# An antibody interface on adenosylcobinamide kinase

A tryptophan in a loop near the N terminus was the landmark of this site on adenosylcobinamide kinase from Eubacteriales. The binder was an antibody Fv. All structures and binding effects here were model predictions, and experiments might show otherwise.

Target sequence: MKFVTGGAWQGKKRWVLSAMEGIQSFADGRDSSYEEAESRQAVLAFHEYILRMVQEGREEDEIIGFTAGIIEKNPDVVIIMDEIGYGIVPQDAQERRYREAAGRTGQFLAARAEEVYRVVAGIGQRIK

Starting design: VH: EVQLVQSGAEVKKPGSSVKVSCKASGGTFSNYLYSWVRQAPGQGLEWMGVINPSDGGTDYAQKFQGRVTITADESTSTAYMELSSLRSEDTAVYYCARDGSYYDELSLHYWGQGTLVTVSS VL: NFMLTQPHSVSESPGKTVTISCTRSSGSISNLIIQWYQQRPGSAPTTVIYRNSNRPSGVPDRFSGSIDSSSNSASLTISGLKTEDEADYYCQSFDSSLDELVFGGGTKLTVL

Predicted complex (target, then binder):
């Protein structure tokens, strides 16, 4: 699988479409179901799925299990996720749980990915 | 305290351009997303686009693609929206708005006072 | 893509409770992230609810947000209505097919 990260609104979707072949179906954590994330070729805004699961009270191992399930069903999936909160101190317990879950899920994705890219202003750079 | 202070009202002719400024205070300017939203007289809210000042990444609503340019100047903590090829239907109040945080990127937590742009012959 | 449909207007007496709906035209409301804004006449909008049910600091707890999957709608509920609550109210979400923020058409609340 491939992992694509970068700041919010950095053109990650456009870069993926231009740089990678054969991607025609998307799920988006901002408006798509969990089932769509398991069945699409690319998953946009994966950090929003993580936040949704944190808000539902799911434990971190459940979040990692969901993430692993996507990769198992589609080993070629492209997972796209924002870089979360560097330099911002969390104000409450839910924000801390989200930051921790996003960090650990990002580490899991980076470890499982064959390729990792960072996108800045629409330009992707391979970092693994 | 977060404040977004916009430039003053403008009167423009059809076919010209307008550039509205939005000066932010209260926090680190480049840590947040800035959107532009307009409201024609008696009408609803309409999202125009967003900028991430940390690297200048932008996205525009399809309706305004090709006519709108959103920019930011970190040294003055100011976002800008420029709308070209103005028509009478572009007469509206133009708002800038900032998100809350990375926890809250899809909401417009803080709003400027609005800038009335009138397009008339 | 989808639309967020709101009633054109609602009215209720001071001290009562009102609910403003925001209905998703296609796809499930349960997957959306809904914000609510209040706009008093001549003023900029202010956020009263973000991420379906959270209140920003300074917003009274008589404002609440909820999601109803059976009607495929979000709701803003205002209890203990005050005359100062008379305003336009907008729901907002994100449409991934457009890569855009999307607003509902707005609801005029009159406090009689």
């Amino acid at each position: 699988m491939k992992f694509v990260t970068g700041g919010a609104w950095q053109g990650k979707k456009r870069w993926v479409l231009s740089a990678m072949e054969g991607i025609q179906s998307f799920a988006d954590g901002r408006d798509s179901s969990y089932e769509e994330a398991e069945s699409r070729q690319a998953v946009l805004a994966f950090h929003e799925y993580i936040l949704r699961m944190v808000q539902e009270g799911r434990e971190e191992d459940e979040i990692i299990g969901f993430t692993a399930g996507i990769i198992e069903k589609n080993p070629d999936v492209v997972i796209i996720m924002d870089e979360i909160g560097y330099g911002i101190v969390p104000q409450d317990a839910q924000e801390r749980r989200y930051r921790e879950a996003a960090g650990r899920t990002g580490q899991f994705l980076a470890a499982r990915a064959e390729e990792v890219y960072r996108v800045v202003a629409g330009i992707g750079q391979r970092i693994k | 305290e977060v404040q977004l202070v916009q430039s003053g009202a403008e009167v423009k002719k059809p076919g010209s351009s307008v550039k509205v400024s939005c000066k932010a205070s209260g926090g680190t300017f480049s840590n947040y997303l800035y959107s532009w939203v307009r409201q024609a007289p008696g009408q609803g809210l309409e999202w125009m686009g967003v900028i991430n000042p940390s690297d200048g990444g932008t996205d525009y609503a399809q309706k305004f693609q090709g006519r709108v340019t959103i920019t930011a100047d970190e040294s003055t903590s100011t976002a800008y929206m420029e709308l070209s090829s103005l028509r009478s239907e572009d007469t509206a109040v133009y708002y800038c708005a900032r998100d809350g945080s990375y926890y809250d990127e899809l909401s417009l937590h803080y709003w400027g006072q609005g800038t009335l742009v009138t397009v008339s012959s | 893509n989808f639309m967020l449909t709101q009633p054109h207007s609602v009215s209720e007496s001071p001290g009562k409770t009102v609910t403003i709906s925001c209905t998703r035209s296609s796809g499930s409301i349960s997957n959306l992230i809904i914000q609510w804004y209040q706009q008093r006449p001549g003023s900029a909008p202010t956020t009263v609810i973000y991420r379906n049910s959270n209140r920003p600091s300074g917003v009274p707890d008589r404002f609440s947000g909820s999601i109803d999957s059976s009607s495929n709608s979000a709701s803003l509920t205002i209890s203990g209505l005050k005359t100062e609550d008379e305003a336009d109210y907008y729901c907002q979400s994100f449409d991934s097919s457009l890569d855009e923020l999307v607003f509902g058409g707005g609801t005029k609340l009159t406090v009689l």

Numbering is sequential along each chain, with no antibody scheme applied. Binder residues are marked heavy-chain or light-chain, and unmarked residues, such as that tryptophan, W9, are the target's.

## The W9 loop and its surroundings

With heavy-chain D55P and light-chain S96F present, the binder's predicted hold loosened greatly against the starting baseline. The CDR-H2 aspartate had hydrogen-bonded to Q10, and the CDR-L3 serine to D31. Neither new side chain could form such bonds, but the variant could not be placed reliably on the target, leaving the cause open.

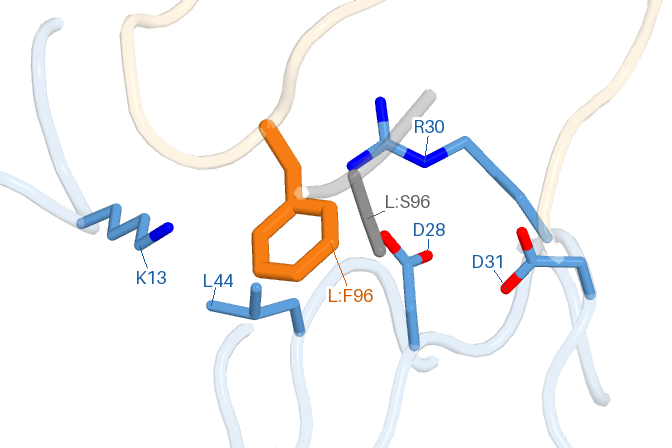
Light-chain S96F is shown with the old side chain gray, the new one orange, and target K13, D28, R30, D31 and L44 blue. The close-ups each come from a single predicted structure, whose polar contacts are dashed; the discussion ignores those that don't recur across predictions.

For this binder, heavy-chain N52V with light-chain R51Y hindered predicted binding. Valine lost the asparagine's hydrogen bond to the A8 backbone. The arginine had formed a salt bridge with E48 and rested against L51, whereas the tyrosine met F26 and L44 in a different binding pose. Either lost polar contact may have helped orient the Fv.

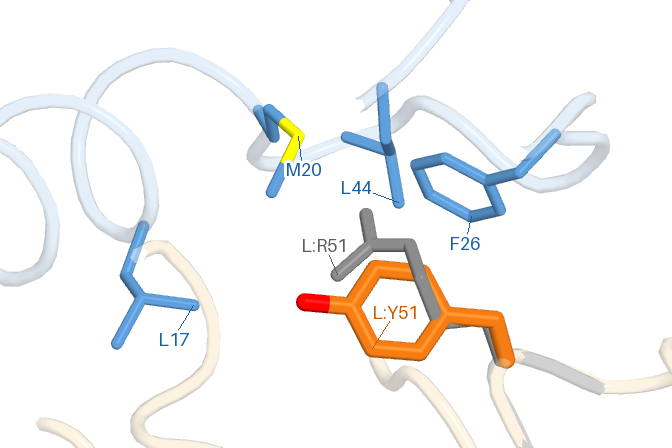
Light-chain R51Y is shown near L17, M20, F26 and L44, with the old binder laid onto the new pose.

Once heavy-chain L33A was in the sequence, computed affinity was higher, and this variant became the baseline. The CDR-H1 leucine had lain against A8 and W9, while alanine only grazed W9. Elsewhere, heavy-chain E105 gained a hydrogen bond to H47 and heavy-chain D55 lost its bond to Q10. Leucine may have crowded the tryptophan loop.

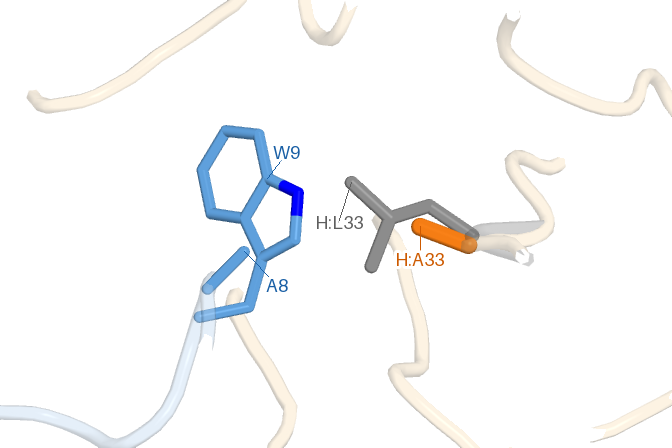
Heavy-chain L33A is shown beside A8 and W9.

The next variant combined heavy-chain E105S and light-chain S97L, was predicted to stabilize binding, and was carried forward. The CDR-H3 glutamate had bonded to H47 but sat near the acidic E48 and D82. Serine only brushed A8, W9 and D82, so relief of repulsion was a plausible explanation. The leucine added a faint contact with K13, and neither mutation was tested alone. Light-chain N31 also gained a hydrogen bond to R52, while light-chain S96 lost its backbone bond to D31.

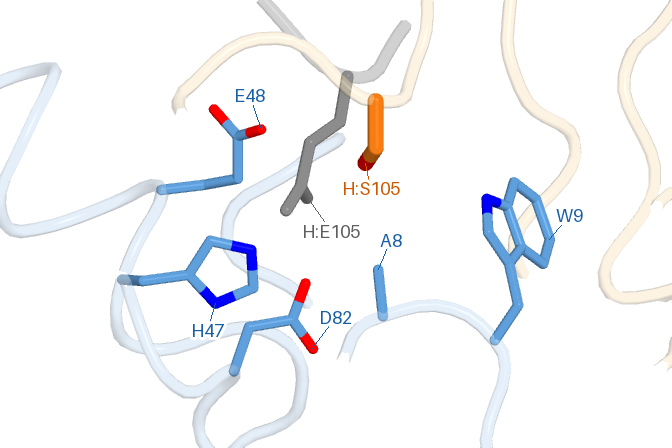
Heavy-chain E105S is shown among A8, W9, H47, E48 and D82.

Relative to that baseline, heavy-chain S30L with heavy-chain G56L neither raised nor lowered modelled affinity appreciably. The first position had no lasting target contact with either side chain, and the second only skimmed A121 before and after. The leucines apparently found little to bury, and neither was kept.

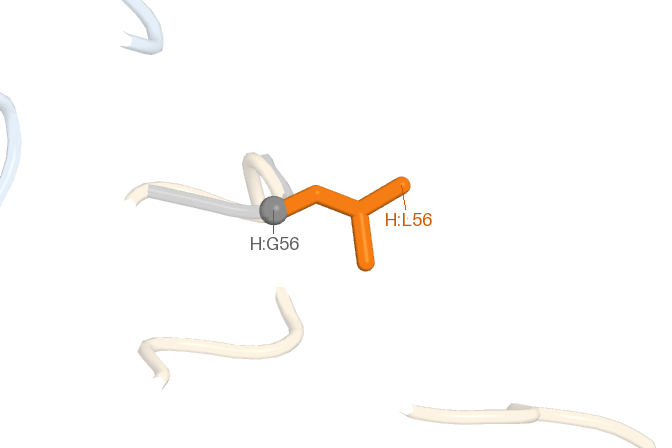
Heavy-chain G56L is shown with no target residue close enough to draw.

## The D31 and G85 loops

When heavy-chain L106Y and light-chain N31L were present, the expected hold loosened sharply. The CDR-H3 leucine had leaned on R30, and the CDR-L1 asparagine had met D31 and S32 while hydrogen-bonding to R52. No dependable pose emerged, so crowding by tyrosine and a nonpolar leucine in a polar patch remained only possibilities.

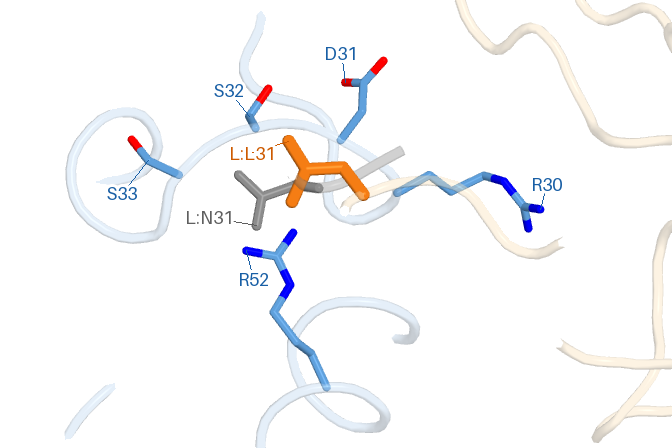
Light-chain N31L is shown with R30, D31, S32, S33 and R52.

Light-chain L32Y with light-chain R51Y severely hindered computed binding. The first tyrosine kept the leucine's contact with D31. The second stayed against L51 but replaced the E48 salt bridge with a hydrogen bond, and light-chain N31 lost its bond to R52. A neutral ring may have been a poor substitute for arginine's charge, though the two mutations were not separated.

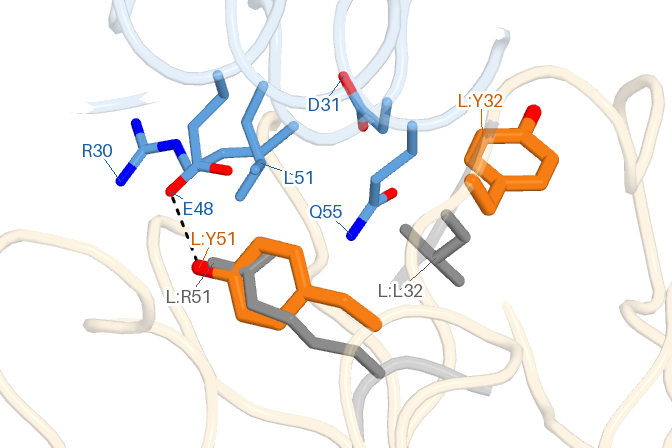
Light-chain R51Y and light-chain L32Y are shown with R30, D31, E48, L51 and Q55.

Once heavy-chain Y102E and light-chain N31H were in place, predicted affinity was higher, and both joined the baseline. The CDR-H3 glutamate kept the tyrosine's contact with I84 and added a hydrogen bond to the G85 backbone, whose amide was a natural partner for a carboxylate. Histidine preserved the asparagine's contacts, including the R52 bond, and also reached S33. Either gain could have contributed.

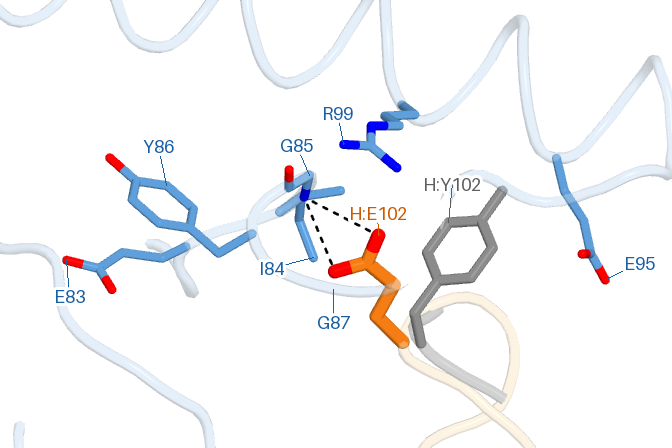
Heavy-chain Y102E is shown beside the loop from E83 to G87, with E95 and R99.

The variant carrying heavy-chain Y32T and light-chain L32G was modelled as strongly destabilizing for binding. Threonine gave up only a glancing contact with I88. Glycine removed the side chain that had rested on D31, and neighbouring light-chain H31 lost its packing there too. Lost support or added flexibility in CDR-L1 may have been responsible, although a heavy-chain effect was not excluded.

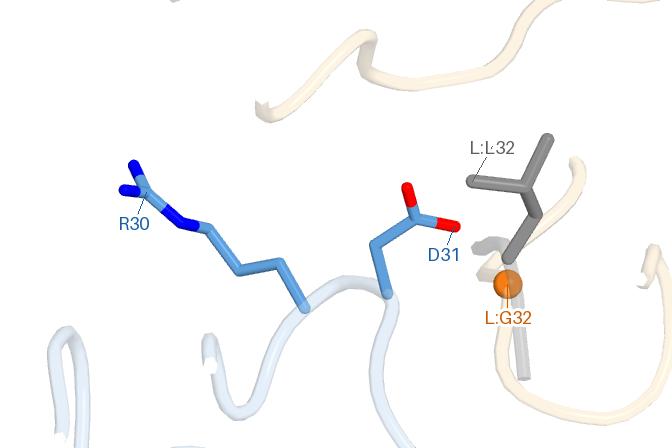
Light-chain L32G is shown next to R30 and D31.

## CDR-H2 and the target helices

Against the baseline, heavy-chain D55R alone lowered predicted affinity. Aspartate and arginine both sat against V120, so the contacts did not explain the result.

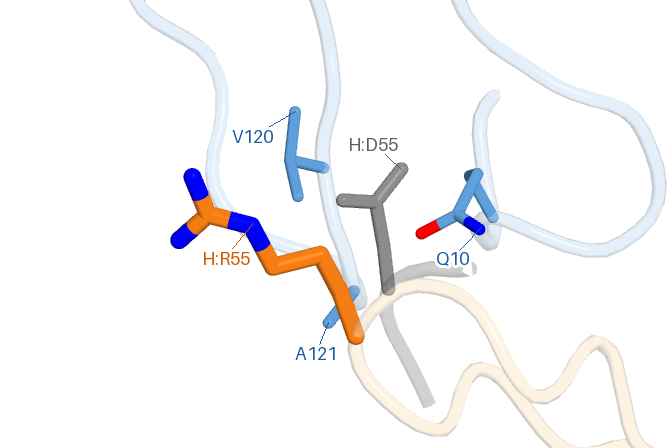
Heavy-chain D55R is shown with Q10, V120 and A121.

With heavy-chain D59Y and heavy-chain Y103S present, the computed hold became far looser. The aspartate had touched W9 and formed a salt bridge with R14, while the original CDR-H3 tyrosine had lain against helix residues E95 and Y98. Removing a charge pair and a broad ring could each have been costly, but the pose was too uncertain to interpret.

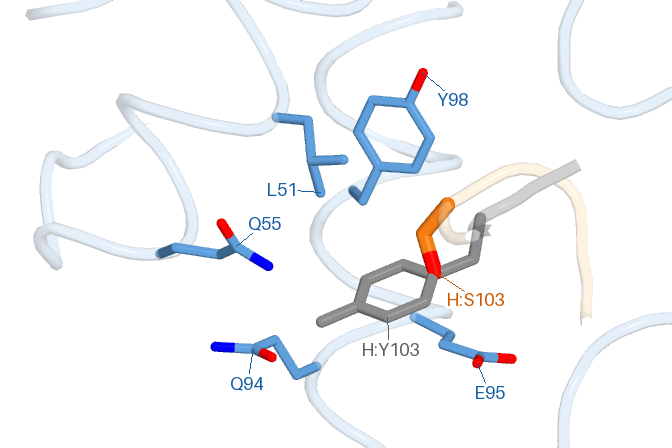
Heavy-chain Y103S is shown with L51, Q55, Q94, E95 and Y98.

For this binder, light-chain H31Y with light-chain R51I greatly hindered expected binding. Tyrosine covered the same residues as histidine but lacked the R52 hydrogen bond. Isoleucine kept the L51 contact and bonded to Q55 through its backbone, but lost the E48 salt bridge. New hydrogen bonds to E95 from heavy-chain Y103 and light-chain Y50 apparently did not compensate.

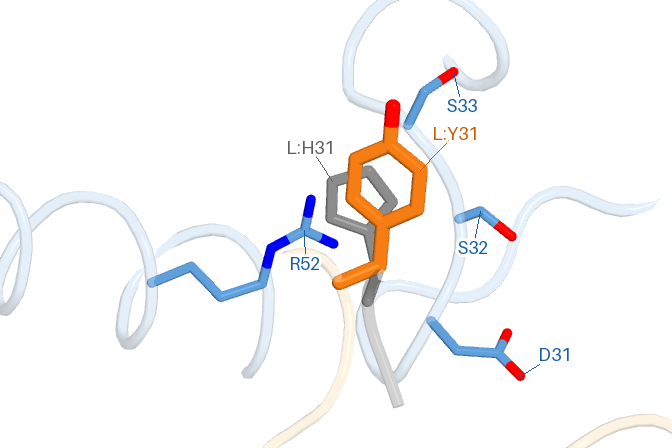
Light-chain H31Y is shown against D31, S32, S33 and R52.

Once heavy-chain G57Y and light-chain L97Y were in the sequence, modelled affinity was much lower. Where glycine had hardly reached the target, tyrosine spread over W9, Q10, G11 and A121 and hydrogen-bonded to R14. The light-chain tyrosine lost the leucine's faint K13 contact. Meanwhile, heavy-chain T58 lost its backbone bond to R14, heavy-chain D59 its W9 packing, and light-chain H31 its R52 bond. The added bulk may have displaced more useful contacts than it supplied.

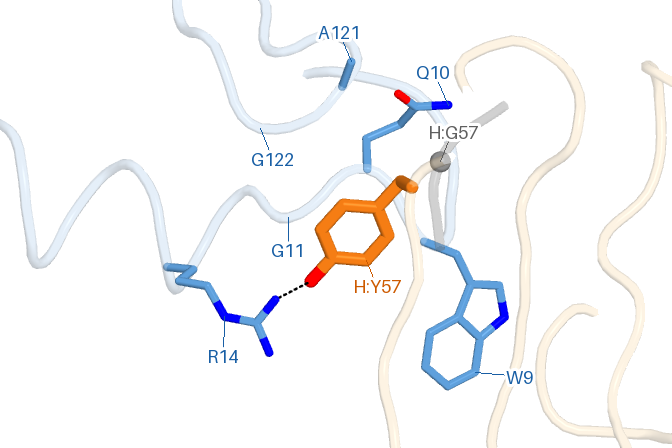
Heavy-chain G57Y is shown among W9, Q10, G11, R14, A121 and G122.

## The G85 loop and the R30–E48 patch

The variant pairing heavy-chain E102I with light-chain I33M was predicted to destabilize binding. The new CDR-H3 isoleucine touched G85 and I88 but could not reproduce the glutamate's hydrogen bond. In CDR-L1, methionine only skimmed R30 and E48, where isoleucine had fitted against R30. Either loss might have mattered.

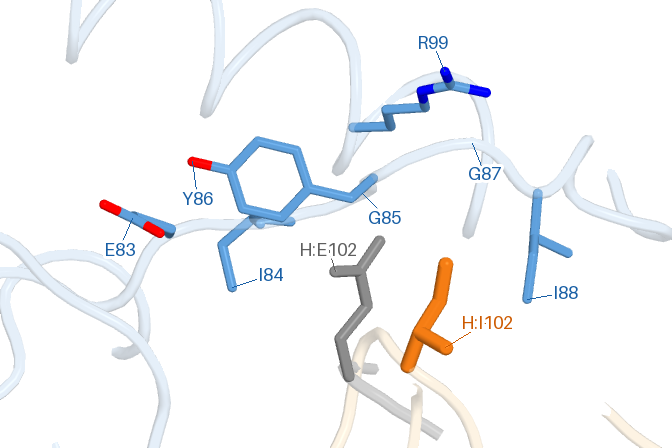
Heavy-chain E102I is shown beside the loop from E83 to I88, with R99.

Relative to the baseline, light-chain I33D lowered computed affinity by a wide margin. It exchanged packing on R30 for a negative charge near E48, which suggested repulsion. Light-chain H31 also lost its packing on R52, and K13 lost both its bond to the light-chain S96 backbone and its salt bridge with light-chain D99.

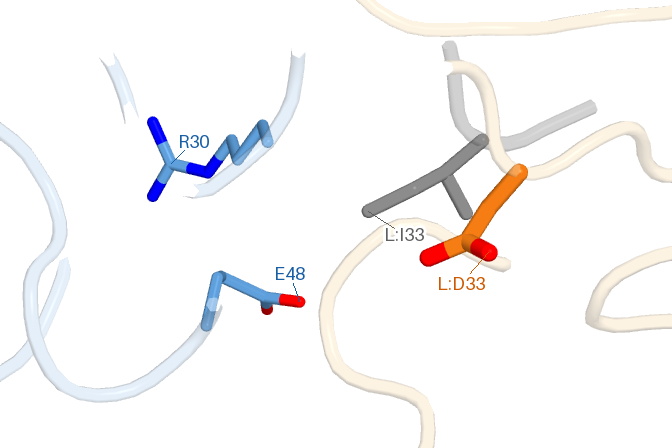
Light-chain I33D is shown with R30 and E48.

## The whole interface

The best design carried heavy-chain L33A, Y102E and E105S with light-chain N31H and S97L. It was predicted to bind far better than the start, and its interface was modelled with confidence.

Final design: VH: EVQLVQSGAEVKKPGSSVKVSCKASGGTFSNYAYSWVRQAPGQGLEWMGVINPSDGGTDYAQKFQGRVTITADESTSTAYMELSSLRSEDTAVYYCARDGSEYDSLSLHYWGQGTLVTVSS VL: NFMLTQPHSVSESPGKTVTISCTRSSGSISHLIIQWYQQRPGSAPTTVIYRNSNRPSGVPDRFSGSIDSSSNSASLTISGLKTEDEADYYCQSFDSLLDELVFGGGTKLTVL

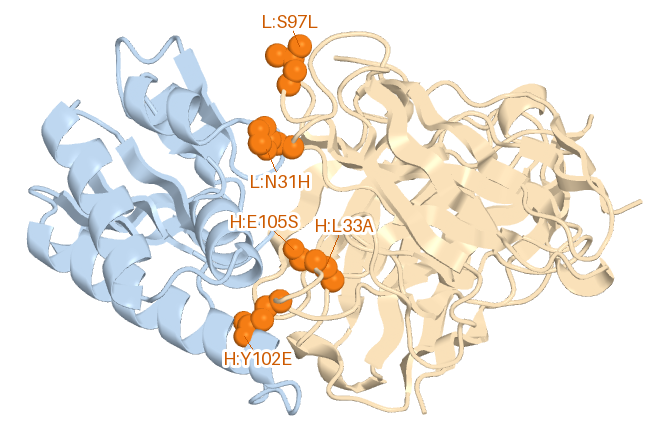
The final complex is shown with the target pale blue, the binder pale orange, and side chains that differ from the start as orange spheres.

Around W9, the predictions favored a small side chain at heavy-chain 33. Packing on the tryptophan came from heavy-chain V50 and light-chain F94, neither of which was varied, and from heavy-chain D59. Further packing came from heavy-chain Y103 on E95 and Y98, heavy-chain L106 and light-chain I33 on R30, and light-chain L32 on D31.

The favored design paired light-chain R51 with E48, heavy-chain D59 with R14, and light-chain D99 with K13. It also placed hydrogen-bonding side chains at heavy-chain 52 for the A8 backbone, heavy-chain 102 for the G85 backbone, light-chain 31 for R52, and light-chain 96 for D28.

The predictions argued against acidic side chains near E48, arginine at heavy-chain 55, and giving up the salt bridges. Tyrosine at heavy-chain 57 and glycine or tyrosine at light-chain 32 also appeared only in disfavored variants. Because most mutations came in pairs, the clearest single-position preferences were alanine over leucine at heavy-chain 33, aspartate over arginine at heavy-chain 55, and isoleucine over aspartate at light-chain 33.